# Substitutions in a minibinder against a HAD family hydrolase

Target, a HAD family hydrolase: MPKIISFDMDGTLVDAEFTDWVWGHGIPTLYAEKVGLSFEEAKDFVMQEYLKVGEGAIEWYDIKYWFRFFQLEESWRVVMERYTDKIKVYPDVHHILERLGGRFPLVLTSNAGREFIDIEMEATGLGRYFDRIFSATTDFGEVKKSADFYQRICEVLETRPQEIVHVGDHYEFDYLVPRSLGIRAFYLDRSRERSGDFVIPELRDLEERFPIIEDSRSQTEPACGRQGLKKSEI

Starting binder: MRKLSFMELLAEGQKLFNEVKKRGEKTPEEIEKEFSEEFQKKYAPHANWPDIKAGITIDGEKMYATADLKDD

Modelled complex:
């Protein structure tokens, strides 16, 4: 029986617009002002410095590192908060978190640095749904949601992989990897390019999958198409 | 293909640039052309980021992945 439902954040609960404005607009704008470059010149320089570090390094995800590296004098939090109107929650997120949160403990599992997670959770109020929040990069020093990351999550939560459901929009790190450990992974394919029993095009479809979510402990009636959740207490 | 963030496009562009560079002996101009065509083909149908530029620039000591994503 599943005891916990884990959600990815970026691309799953919120789109990328906020982070894109911070990384692609906010930092270049501050750098341009600091050194007297045009925005386009500053963005080119900033992008080059991002690429020198590369996505395989923790610093790629660390907003505080980049404020230090570029010697930006403003607070990273104050600057990031200027873009909070760019945070966009997907339309069915509140509904599904209320439905599942009423029945299961929910956890958040993200690659994002804790600074982004905290601002997004504060601005959206979504933080109230989650019992635990994990940042792979900030909490575990891991740049990917690897098998080791998910094993560490199971250890911290004192649960088996088979007792966790995970939902996210990255085919490898939200679906293939957790599935390889026995986690019940749902691939959120918002582009609608894949199909399968564990592929959903939007989060609302999880309501139809509650029998699968609850199936591990008891005989359920999942063959009856769309149906309400069987009760599963954790 | 899921919509990529700004940072994800930069990372994917760098990977593609490195792949193109490894396909045999090529001049910088040939690398830039091949990379730009493949990046545009792979990501342009799904990109609506007019302020993202990813491709190859080889000028002095700089080499990075950029692409010319056009606004419509």
């Amino acid at each position: 029986m599943p005891k916990i439902i884990s959600f990815d954040m970026d691309g799953t609960l919120v789109d990328a617009e906020f982070t894109d404005w911070v990384w692609g607009h906010g930092i270049p704008t501050l750098y341009a002002e600091k050194v007297g470059l045009s925005f386009e010149e500053a963005k080119d320089f900033v992008m080059q410095e991002y690429l020198k570090v590369g996505e395989g390094a923790i610093e790629w995800y660390d907003i505080k590192y980049w404020f230090r590296f570029f010697q930006l004098e403003e607070s990273w939090r104050v600057v990031m908060e200027r873009y909070t109107d760019k945070i966009k929650v997907y339309p069915d997120v509140h509904h599904i978190l209320e439905r599942l949160g009423g029945r299961f403990p929910l956890v958040l599992t993200s690659n994002a640095g804790r600074e982004f997670i905290d601002i997004e959770m504060e601005a959206t109020g979504l933080g109230r749904y989650f019992d635990r929040i994990f940042s792979a990069t900030t909490d575990f020093g891991e740049v990917k949601k690897s098998a080791d990351f998910y094993q560490r999550i199971c250890e911290v939560l004192e649960t088996r992989p088979q007792e966790i459901v995970h939902v996210g929009d990255h085919y490898e790190f939200d679906y293939l990897v957790p599935r390889s450990l026995g986690i019940r992974a749902f691939y959120l394919d918002r582009s609608r390019e894949r199909s399968g029993d564990f592929v959903i095009p939007e989060l609302r479809d999880l309501e139809e999958r509650f029998p699968i979510i609850e199936d591990s402990r008891s005989q359920t009636e999942p063959a009856c198409g769309r149906q309400g959740l069987k009760k599963s207490e954790i | 293909m899921r919509k990529l963030s700004f940072m994800e496009l930069l990372a994917e562009g760098q990977k593609l640039f490195n792949e193109v560079k490894k396909r045999g002996e090529k001049t910088p101009e040939e690398i830039e052309k091949e990379f730009s065509e493949e990046f545009q083909k792979k990501y342009a149908p799904h990109a609506n980021w007019p302020d993202i530029k990813a491709g190859i620039t080889i000028d002095g000591e700089k080499m990075y992945a950029t692409a010319d994503l056009k606004d419509d």

All structures and changes in binding are computed predictions, unconfirmed by measurement.

## F6Q/D51Y

F6Q/D51Y probably makes no difference to predicted binding. F6, in the binder's first helix, lies against target D20, W23, G24 and M47. Glutamine keeps the D20 contact and backbone hydrogen bond, and trades the rest for a hydrogen bond to target K43, which may compensate. Binder loop position 51 has no stable contact either way. The starting design remains the template.

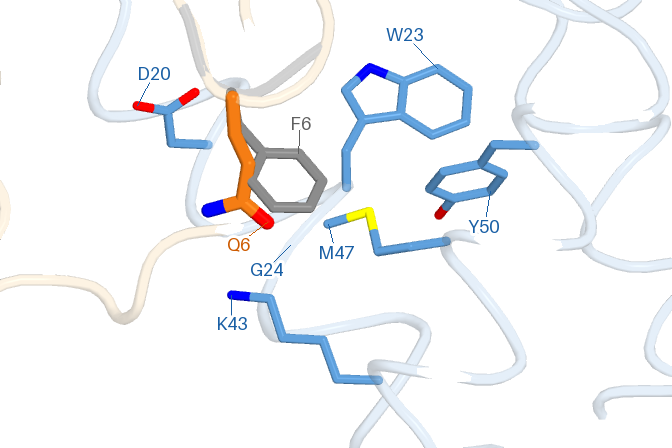
F6Q, with the old side chain gray, the new one orange, and target D20, W23, G24, K43, M47 and Y50 blue. Here and below, any dashes link polar atoms that lie close in one sampled model; the text goes by what most predictions agree on, which may be fewer bonds.

## M7F/L10W

Set against the template, M7F/L10W is far inferior in predicted binding. Binder M7 and L10 together cover a hydrophobic patch of target W23, M47, Y50, L51 and W60. The variant cannot be placed reliably on the target. Rigid aromatic rings may crowd this patch, although neither substitution is tested alone.

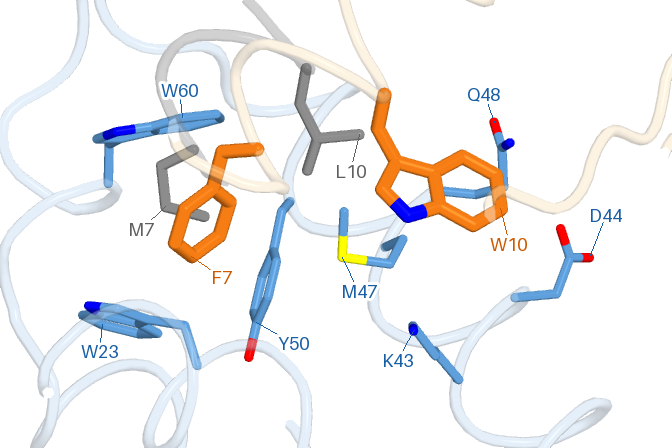
M7F/L10W with target W23, K43, D44, M47, Q48, Y50 and W60.

## R2L/F6H

The predicted effect of R2L/F6H is to reduce binding greatly. Binder R2 rests against target D169 and H170 and forms a salt bridge with D169, which leucine cannot supply. Histidine also makes binder position 6 more polar. Either change could matter, and the variant has no dependable bound model to distinguish them.

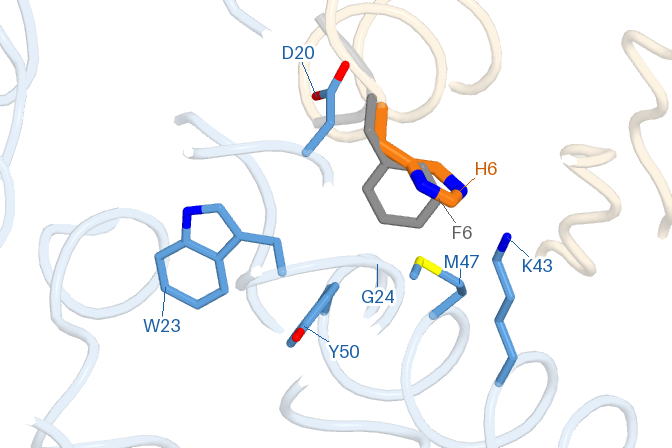
F6H with target D20, W23, G24, K43, M47 and Y50.

## R2H/M7V

If tested, R2H/M7V is expected to come out far behind the template. Its placement on the target is uncertain. Short, mostly neutral histidine probably forfeits the salt bridge to target D169, while valine may not reach target W23, Y50 and W60 as methionine does.

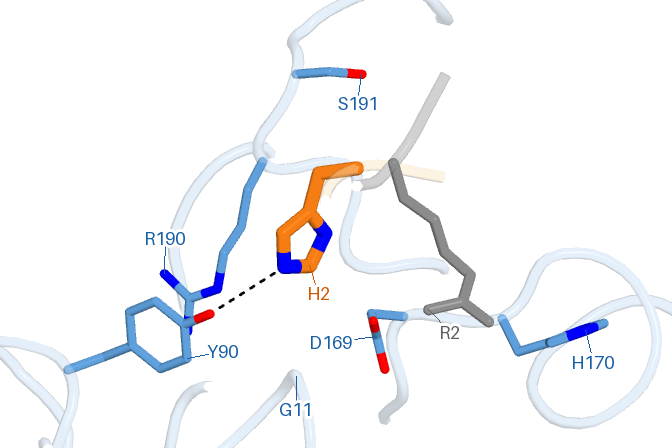
R2H with nearby target residues, including D169, H170 and S191.

## F6R

With F6R, the complex is predicted to form far less readily, and no reliable binding orientation emerges. Because glutamine is tolerated here alongside D51Y, losing the ring seems an insufficient explanation. A long, positively charged side chain may be unsuitable beside target W23, M47 and K43.

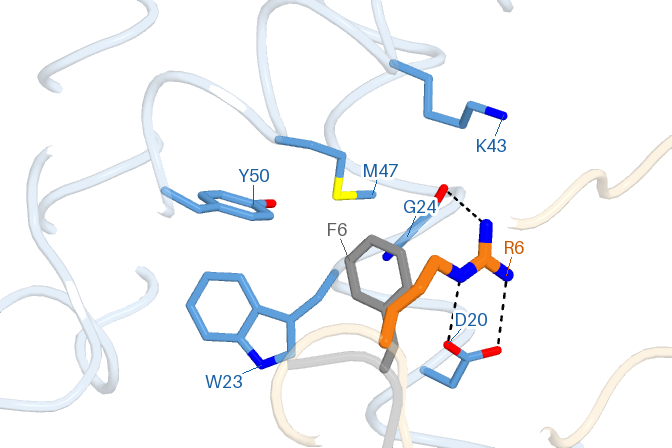
F6R with target D20, W23, G24, K43, M47 and Y50.

## S5H/H46N

S5H/H46N probably leaves computed binding about the same. Binder S5 only grazes target A16 and D20, whereas histidine settles against A16. Asparagine at 46 gives up a marginal contact with target E193, and binder L69 gains one with target G24. These loop adjustments appear peripheral, and the starting design is still the template.

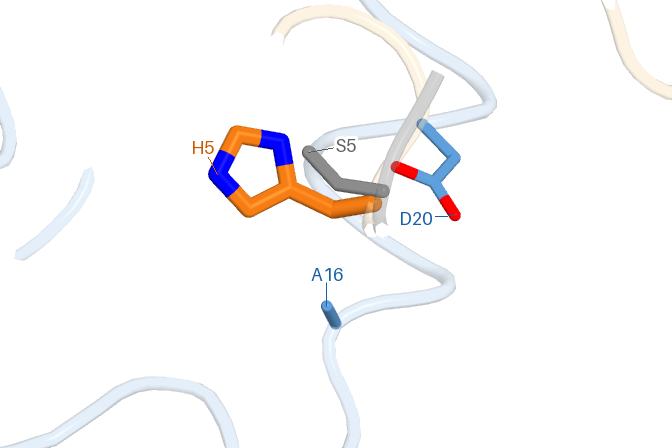
S5H with target A16 and D20.

## A67I/L69M

Compared with the template, A67I/L69M shows superior predicted binding. Neither original residue engages the target steadily. In a shifted pose, I67 on the binder's second strand meets target M47 and makes a backbone hydrogen bond to target K43, while binder M69 reaches target D20. Binder A65 gains a backbone hydrogen bond to target Q48, and binder D68 forms a salt bridge with K43, though it also nears the like-charged target D44. Recruiting this strand plausibly explains the gain, which belongs to the pair. This variant becomes the template.

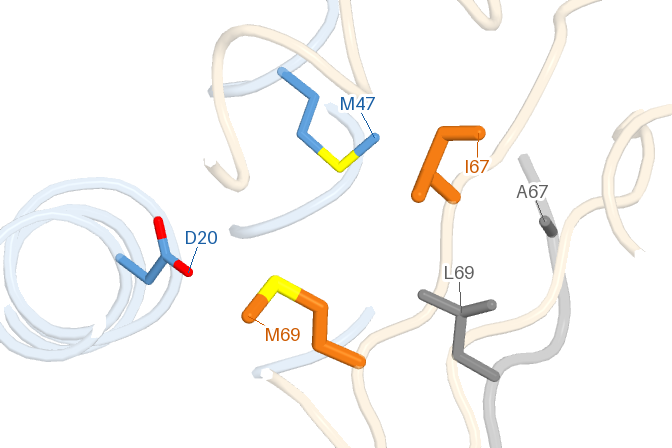
A67I/L69M with target D20 and M47, the old binder superimposed on the new pose.

## D68K

D68K is expected to fall behind the template. Binder D68 pairs with target K43 despite the nearby acidic E40 and D44 of the same chain. Lysine pairs with D44 instead, and the pose moves. Binder F6 and Y64 gain contacts, but binder R2 leaves target H170, L10 leaves target L51, and I67 loses its hydrogen bond. Switching partners may pull the binder out of register.

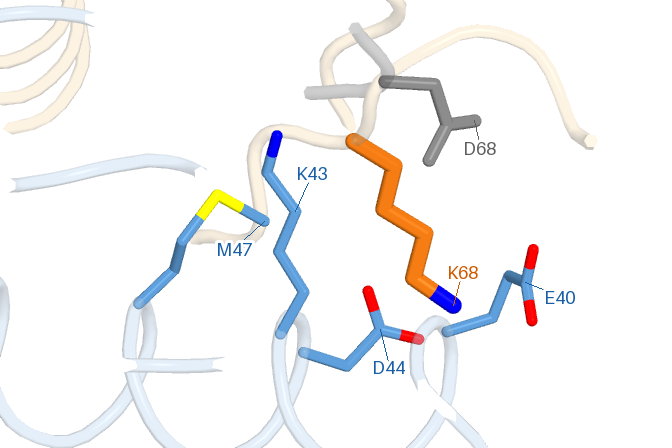
D68K with target E40, K43, D44 and M47.

## A65Q

If the binder undergoes A65Q, the modelled complex forms less readily. The backbone hydrogen bond to target Q48 disappears, and glutamine finds no lasting partner. As the binder shifts, its Y64 leaves Q48, and its I67 and D68 lose their bonds to target K43, which now bonds to the backbone of binder K53. The larger side chain may unseat the strand.

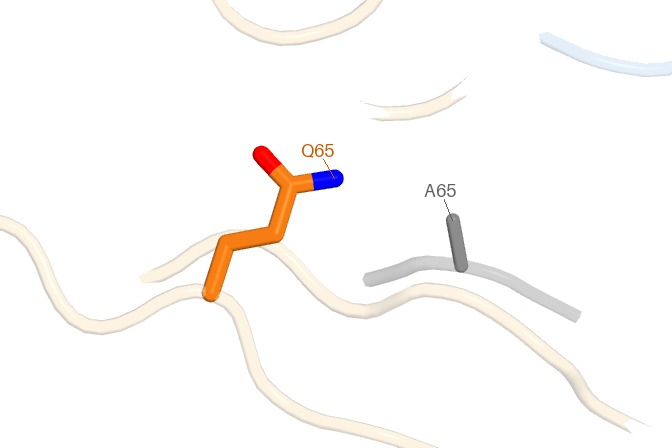
A65Q with the old binder superimposed on the new pose and no target residue close enough to draw.

## W49H

W49H probably improves predicted binding. Binder loop residue W49 touches target D20 and W21, and histidine retains only W21. The neighbouring binder N48 gains contacts with target D15 and A16, including a hydrogen bond to the A16 backbone, although binder I67 loses its bond to target K43. The smaller ring may let the loop settle closer. W49H joins the template.

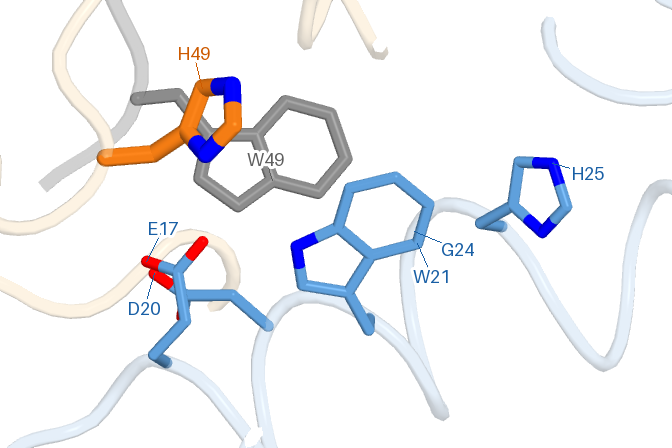
W49H with target E17, D20, W21, G24 and H25.

## Y64Q/I67H

Against the template, the computed binding of Y64Q/I67H is far inferior. Binder Y64 and I67 sit against target Q48 and M47, respectively, whereas their replacements merely brush target K52 and F45 in an altered pose. Binder N48 and A65 lose their hydrogen bonds, despite added contacts at F6 and H49. The strand probably needs nonpolar surface at one or both positions.

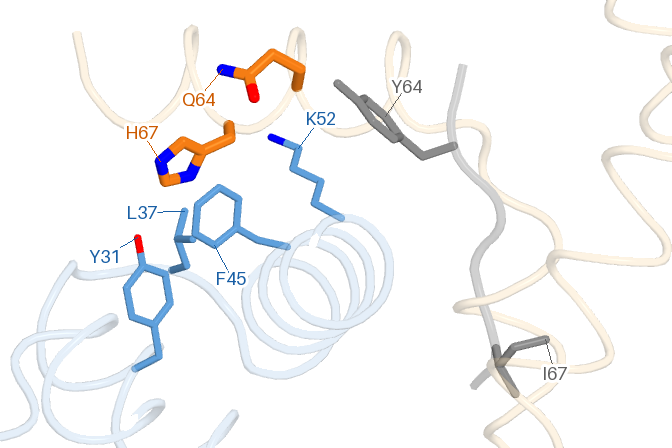
Y64Q/I67H with target Y31, L37, F45 and K52, the old binder superimposed on the new pose.

## F17L

The modelled effect of F17L is to improve binding. Neither side chain at this first-helix position contacts the target steadily, so the effect is presumably indirect. Binder T57 gains contact with target D44, binder Y64 reaches target L51, and binder D59 forms a salt bridge with target K52. Meanwhile, binder N48 and A65 lose their hydrogen bonds. Repacking within the binder may reposition its strands. F17L is carried forward.

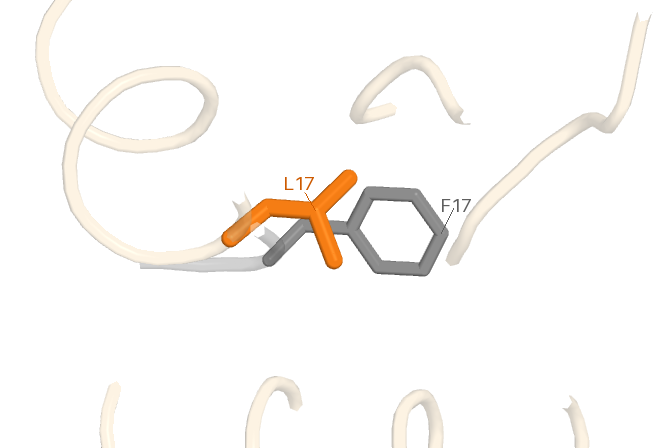
F17L, with no target residue close enough to draw.

## I58V

If tested, I58V is expected to finish level with the template. Neither residue on the binder's first strand holds a target contact, consistent with little effect from removing a methyl group. The template keeps I58.

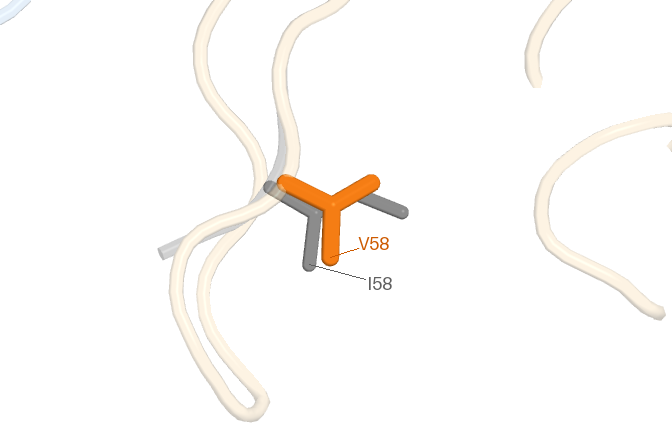
I58V, with no target residue near enough to show.

## D59L/T66I

With D59L/T66I, the complex is predicted to form much less readily. Leucine exchanges the salt bridge to target K52 for contact with target M47. Isoleucine keeps threonine's contact with M47 and adds target Q48 and L51. Binder R2 gains a hydrogen bond to the target D169 backbone, while binder T57 leaves target D44. The lost charge pair may outweigh the added packing, but the contacts do not clearly explain so large a decline.

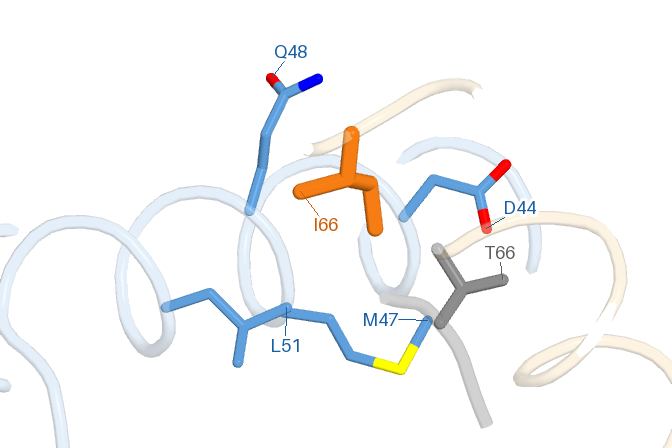
T66I with target D44, M47, Q48 and L51, the old binder superimposed on the new pose.

## D68E

D68E probably has little effect on predicted binding. Glutamate stays near the like-charged target E40 and touches target K43 without the salt bridge. New contacts from binder T66 to target D44 and binder M69 to target W21 may offset that loss. The template keeps D68.

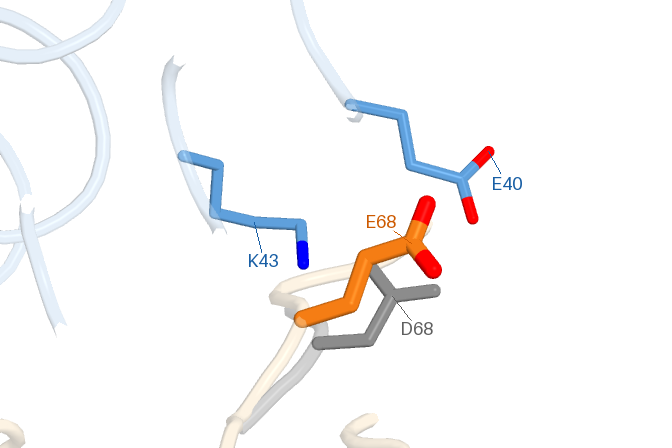
D68E with target E40 and K43.

## F17L/W49H/A67I/L69M

The best design in the series carries F17L/W49H/A67I/L69M. It is predicted to bind far better than the start, with a confidently modelled interface.

Final binder: MRKLSFMELLAEGQKLLNEVKKRGEKTPEEIEKEFSEEFQKKYAPHANHPDIKAGITIDGEKMYATIDMKDD

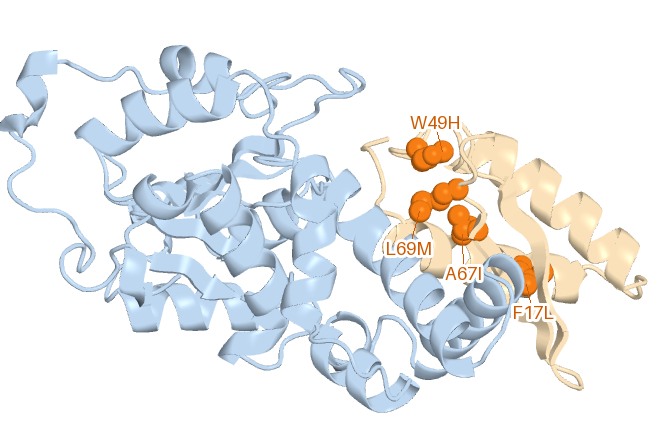
The final complex, with the target pale blue, the binder pale orange and side chains that differ from the start as orange spheres.

The predictions favor a binder whose first helix covers the target's hydrophobic patch around W23, M47, Y50, L51 and W60. Phenylalanine suits binder position 6, where glutamine also appears tolerated, and methionine and leucine suit 7 and 10. Complementary charges surround this core, with binder R2, K15, D59 and D68 pairing with target D169, E55, K52 and K43, respectively.

On the binder's second strand and the loop beyond it, the favored combination is aromatic Y64, small A65, an acidic residue at 68, and hydrophobic I67 and M69, although I67 has no steady target contact in the final model. Histidine is preferred to tryptophan at 49, and leucine to phenylalanine at 17.

The predictions disfavor arginine at binder position 6, glutamine at 65 and lysine at 68. On the evidence of paired substitutions only, they also argue against replacing R2, placing aromatic rings at 7 and 10, making 64 and 67 more polar, or trading D59 and T66 for hydrophobic residues.